The target was an OsmC-like protein from Archaea.

Target sequence: MKVSFKFDPDTGFISDDEKSPVSIKNSIINNDSHHSPTELLMLAMGSCTSDDVLNILKKMRQNVKNYRCEIEGEKRDEHPRILRYAVIHYIFEGDIDPESARKAIELSLEKYCSVSIMAKRGGVDVSYYYTINNIDYH

Starting minibinder sequence: NHNGFLHIAVLLSDGEDDQVQAALDEMEDPEDREFAEFLTREFLRFREARGGNVPEDLSDDAVAAYVKAADAYERGDDVAAVKAELQRQLRALQ

All structures and outcomes described here were computed by a predictive model, and none was confirmed by experiment.

## Val67Ser

The modelled interface improved with Val67Ser, and this variant replaced the starting design as the reference. In binder helix 4, valine had rested against target Met60, which the smaller, polar serine only grazed. That hydrophobic contact was apparently dispensable, although its weakening did not explain the gain.

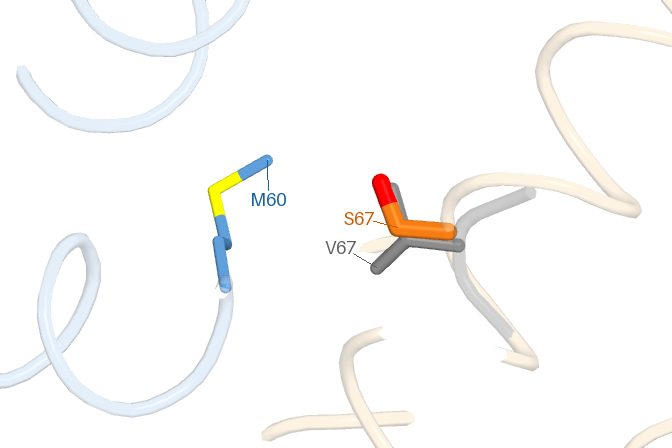
Val67Ser beside target Met60, with the old side chain gray, the new one orange and the target blue. Here and below, any dashes link polar atoms that lie close in one sampled model; a bond that most other predictions lack is treated as absent in the text.

## Glu26Gln/Asp60Trp

Glu26Gln/Asp60Trp was predicted to be very harmful. In helix 2, Gln26 reduced a salt bridge with target Lys111 to a hydrogen bond. In helix 4, Trp60 lay against target Lys58, Lys59 and Arg61 but gave up aspartate's bridges to the lysines, and binder Glu56 also lost its bridge to Lys58. The added bulk probably could not repay the lost charge pairing.

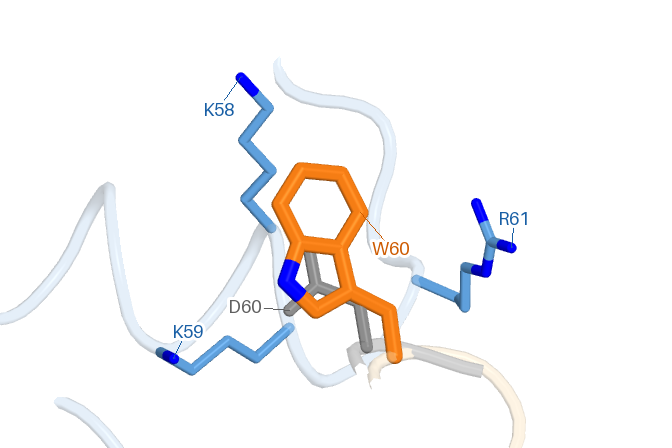
Asp60Trp with target Lys58, Lys59 and Arg61.

## Val10Ala/Glu56Asp

By the model, Val10Ala/Glu56Asp was far less likely to bind. Val10 in helix 1 had contacted target Lys59 and Tyr112, while Glu56 in helix 4 paired with target Lys58. The variant could not be placed reliably on the target. Either shortened side chain may have fallen short of its partners.

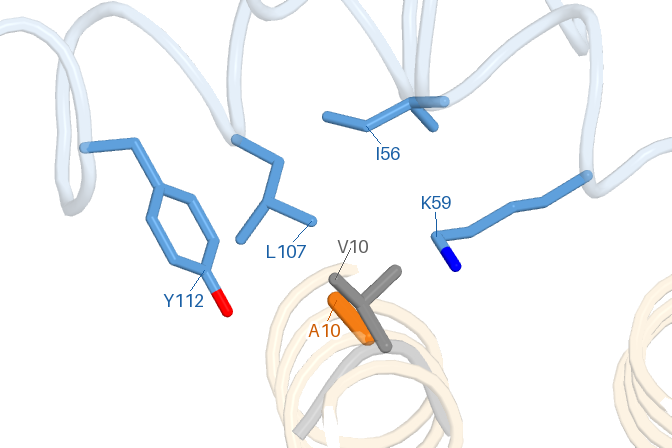
Val10Ala laid onto the reference pose, with target Ile56, Lys59, Leu107 and Tyr112.

## His2Asn/Asp60Asn

His2Asn/Asp60Asn was expected to help, and both mutations entered the reference. Loop position 2 had no stable target contact before or after. Asn60 surrendered the salt bridges to target Lys58 and Lys59 and settled against Lys59 and Arg61. A negative charge thus seemed unnecessary there, though neither mutation could be credited alone.

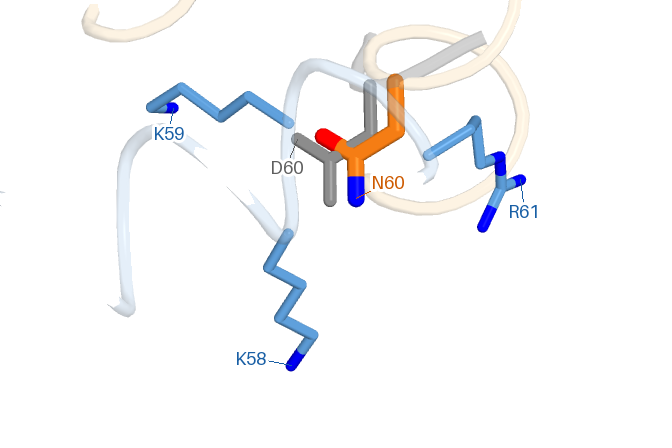
Asp60Asn among target Lys58, Lys59 and Arg61.

## Asp14Tyr/Asp57Gln

The modelled interface deteriorated sharply with Asp14Tyr/Asp57Gln. In helix 1, Tyr14 replaced a salt bridge to target Lys59 with packing, and binder Val10 lost contact with that lysine. In helix 4, Asp57 had held target Arg61 through a salt bridge and a backbone hydrogen bond, whereas Gln57 hardly reached it. At least one of these acids probably mattered for complementing the basic patch.

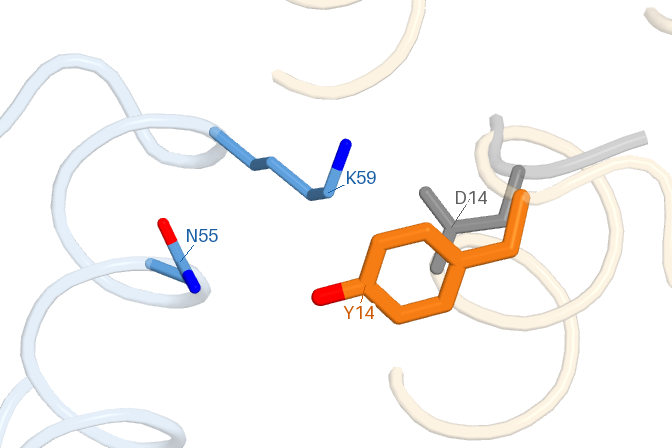
Asp14Tyr near target Asn55 and Lys59.

## Pro55Ser/Asp71Asn

Pro55Ser/Asp71Asn was predicted to be harmless but brought no gain, so the reference stood. Loop position 55 engaged the target with neither side chain. In helix 4, Asn71 kept a hydrogen bond to target Lys103 in place of a salt bridge, suggesting that a neutral polar partner sufficed.

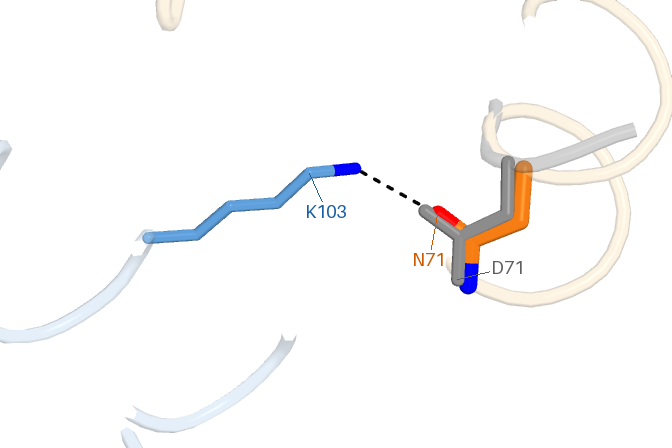
Asp71Asn with target Lys103.

## His7Gln/Asp61Tyr

His7Gln/Asp61Tyr was expected to hurt greatly. In helix 1, Gln7 retained histidine's contacts with target Leu107 and Lys111 but not Tyr112. In helix 4, Tyr61 traded a salt bridge with target Arg61 for a hydrogen bond and packing, while binder Asp57 lost its bonds to that arginine. The cost may have come from removing the histidine ring, from stripping Arg61 of acidic partners, or both.

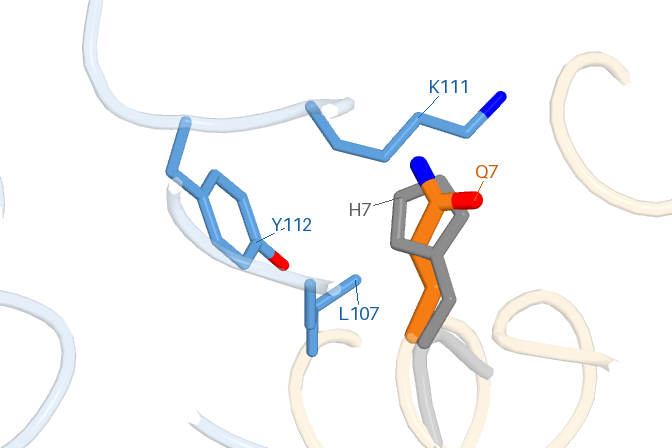
His7Gln beside target Leu107, Lys111 and Tyr112.

## Asn1Gln

Asn1Gln left the modelled interface essentially unchanged and was not retained. The binder's terminal asparagine had no persistent partner, and the longer glutamine merely brushed target Glu110, as befits a peripheral position.

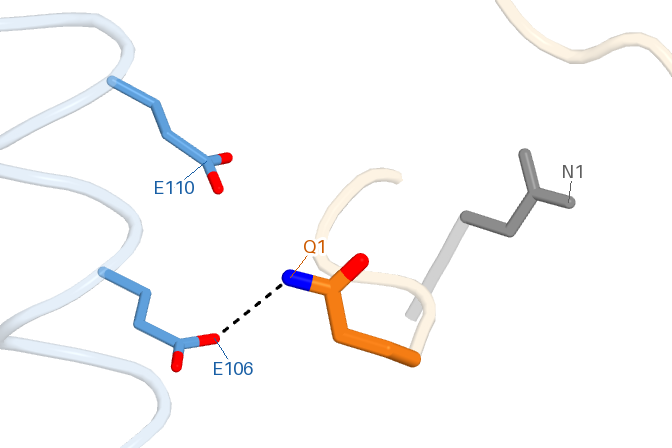
Asn1Gln near target Glu106 and Glu110, with the old binder laid onto the new pose.

## Tyr66Ser/Ser67Asp

The Tyr66Ser/Ser67Asp variant was much less likely to bind, according to the model. Position 66 in helix 4 made no lasting target contact in either form. Whereas Ser67 had grazed target Met60, Asp67 formed a salt bridge with target Lys59 and a hydrogen bond with Tyr112. These bonds belonged to a different pose, so they probably reflected a disturbed interface more than an addition to the existing one.

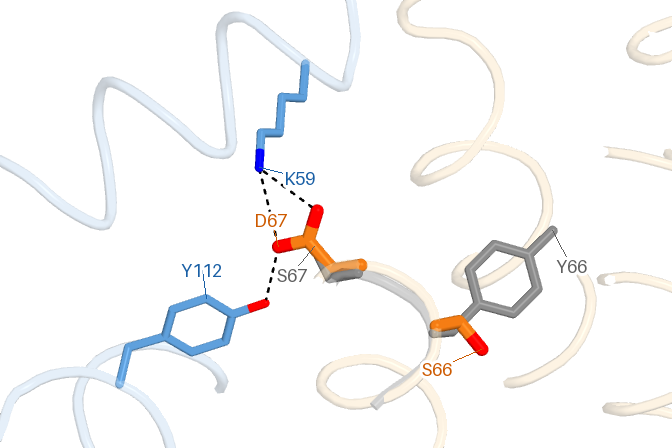
Tyr66Ser/Ser67Asp with target Lys59 and Tyr112, the old binder laid onto the new pose.

## Glu26Arg/Ser67Asn

With Glu26Arg/Ser67Asn, the modelled interface deteriorated. Arg26 put a positive charge beside target Lys111, where glutamate had formed a salt bridge, while Asn67 touched target Met60 as lightly as serine had. Repulsion was the likelier cause, although the mutations were not separated.

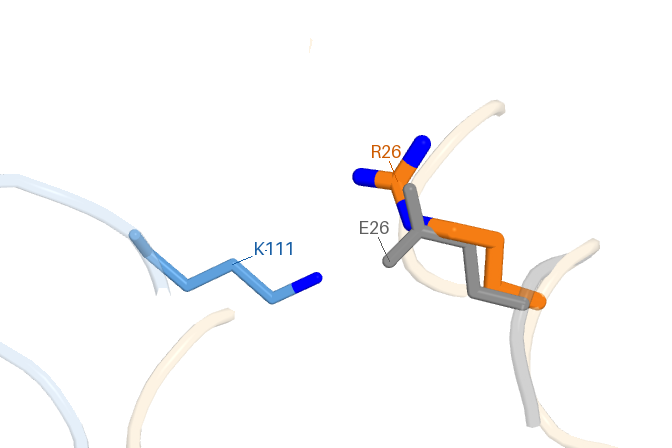
Glu26Arg beside target Lys111.

## Leu6Trp/Leu11Ile

Leu6Trp/Leu11Ile, both in helix 1, was predicted to be severely harmful. Leu6 had nestled among target Ile56, Met60, Lys103 and Leu107, while Leu11 only skimmed target Tyr112. No dependable pose emerged for the variant. Tryptophan was plausibly too large for this mostly hydrophobic site, though the β-branched isoleucine might also have unsettled the helix.

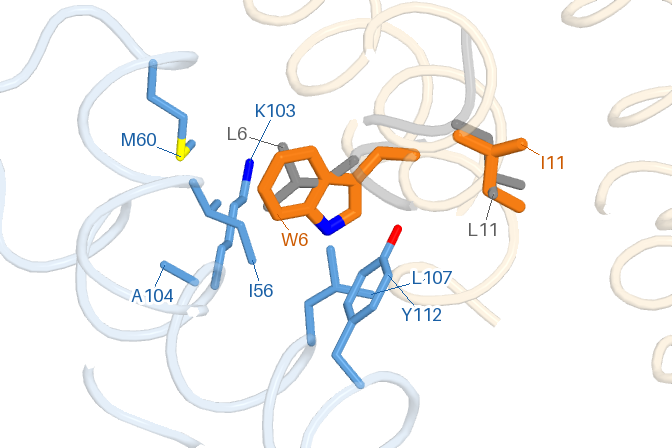
Leu6Trp/Leu11Ile with target Ile56, Met60, Lys103, Leu107 and Tyr112.

## Glu31Lys/Ser67Asp

Glu31Lys/Ser67Asp was expected neither to help nor to hurt, and the reference was kept. Position 31 in helix 3 remained without a target partner. Asp67 exchanged serine's faint contact with target Met60 for a salt bridge to target Lys103, but binder Glu74 lost its own bridge to that lysine and Leu6 parted from target Ile56. Gain and losses may have cancelled.

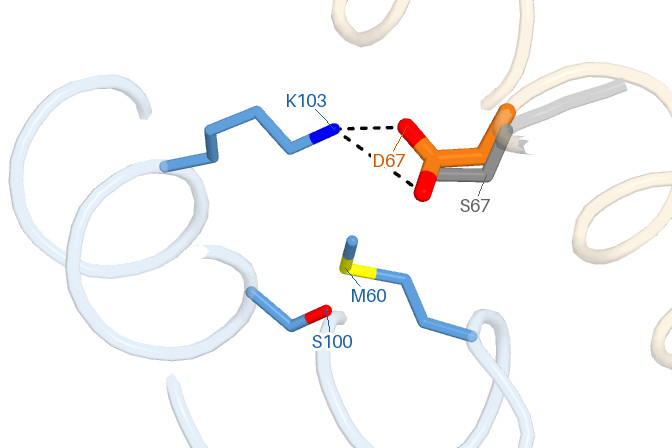
Ser67Asp with target Met60, Ser100 and Lys103.

## Asp29Arg/Ser67Asp

Asp29Arg/Ser67Asp was likewise predicted to be neutral and was set aside. Reversing the charge at loop position 29 created no stable contact. Asp67 again took over target Lys103 from Glu74, and Leu6 again lost target Ile56. Aspartate at 67 was therefore tolerable, and unlikely by itself to explain the result of Tyr66Ser/Ser67Asp.

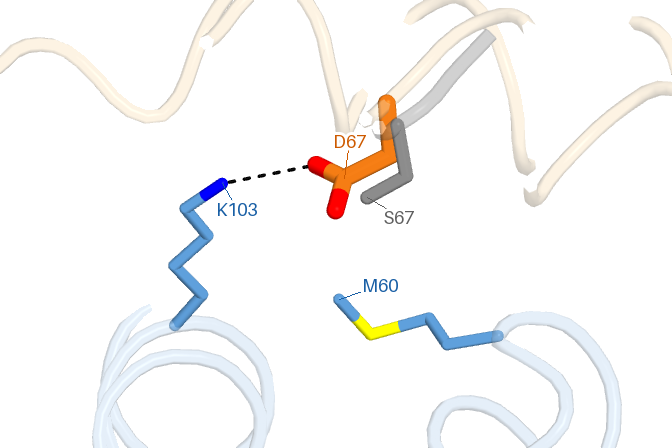
Ser67Asp near target Met60 and Lys103.

## Asn2Gln/Val10Asp

A large deterioration of the modelled interface followed Asn2Gln/Val10Asp. Position 2 stayed unengaged. Val10 had sat against target Ile56, Lys59 and Tyr112. Aspartate gained a salt bridge to Lys59 and a hydrogen bond to Tyr112 but lost Ile56, and binder Ser13 no longer packed against the lysine. Burying a carboxylate in this largely nonpolar setting probably cost more than the new bonds returned.

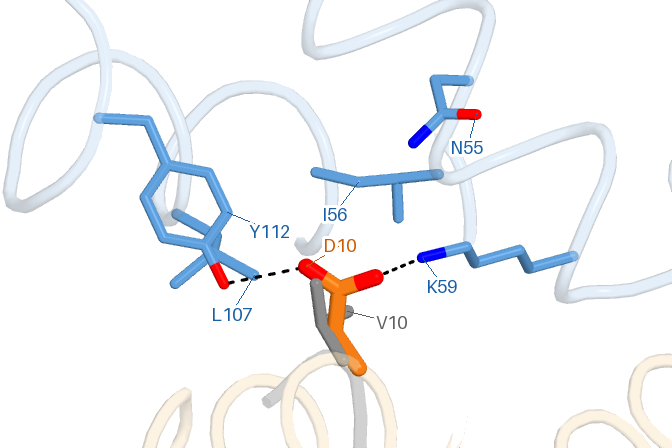
Val10Asp among target Ile56, Lys59, Leu107 and Tyr112.

## Asn60Trp/Asp71Tyr

Asn60Trp/Asp71Tyr made binding far less likely in the model. Tyr71 abandoned the salt bridge to target Lys103 and found no replacement. Trp60 added target Lys58 to asparagine's contacts, but binder Glu56 lost its bridge to Lys58, and Val10 and Ser13 their packing against target Lys59. The Glu56 and Ser13 losses had also accompanied Asp60Trp, suggesting that the indole displaced these lysines.

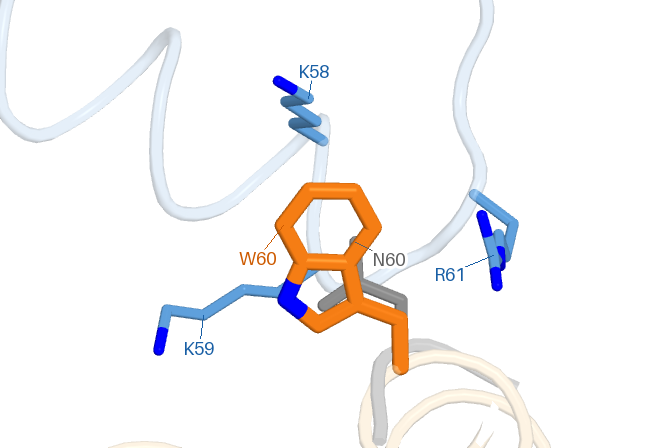
Asn60Trp with target Lys58, Lys59 and Arg61.

## Ala9Leu/Tyr66Ser

Ala9Leu/Tyr66Ser was predicted to be helpful and became the reference. Neither position 9 in helix 1 nor position 66 in helix 4 held a target contact before or after. Elsewhere, binder Ala64 gained packing against target Met60, while Asp71 came near the like-charged target Asp97. Repacking within the binder may have adjusted its helices, but the contacts did not clearly account for the gain.

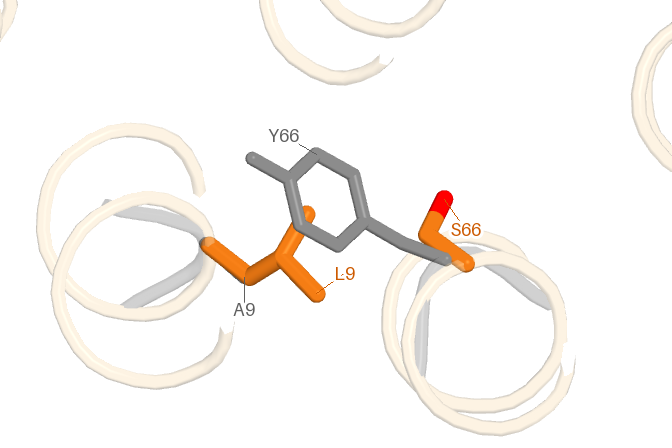
Ala9Leu/Tyr66Ser, with no target residue close enough to be drawn.

## The resulting design and the target's preferences

The best design carried His2Asn/Ala9Leu/Asp60Asn/Tyr66Ser/Val67Ser and was, by the model, far more likely to bind than the starting design.

Final sequence: NNNGFLHILVLLSDGEDDQVQAALDEMEDPEDREFAEFLTREFLRFREARGGNVPEDLSNDAVAASSKAADAYERGDDVAAVKAELQRQLRALQ

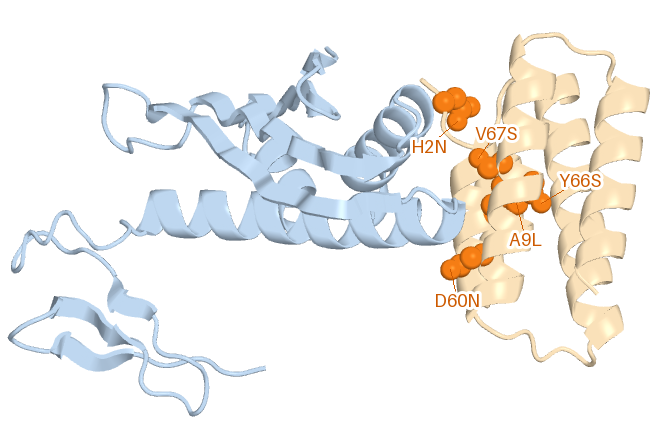
The final complex, with the target pale blue, the binder pale orange and the mutated side chains as orange spheres.

The predictions favored a nonpolar center on binder helix 1, where Leu6, His7 and Val10 covered target Ile56, Met60, Leu107 and Tyr112. Moderately sized aliphatic side chains suited positions 6 and 10, and histidine suited position 7. Around this center, binder acids met the target's basic residues: Asp14 with Lys59, Glu26 with Lys111, Glu56 with Lys58, Asp57 and Asp61 with Arg61, and Asp71 and Glu74 with Lys103. Compact, neutral polar residues were favored at positions 60 and 67, and asparagine was tolerated at 71.

Because most mutations came in pairs, individual penalties remained inferences. With that limit, the predictions argued against tryptophan at 6 or 60, a smaller or charged residue at 10, a positive charge at 26, and tyrosine in place of the aspartates that paired with the target's lysines and arginine.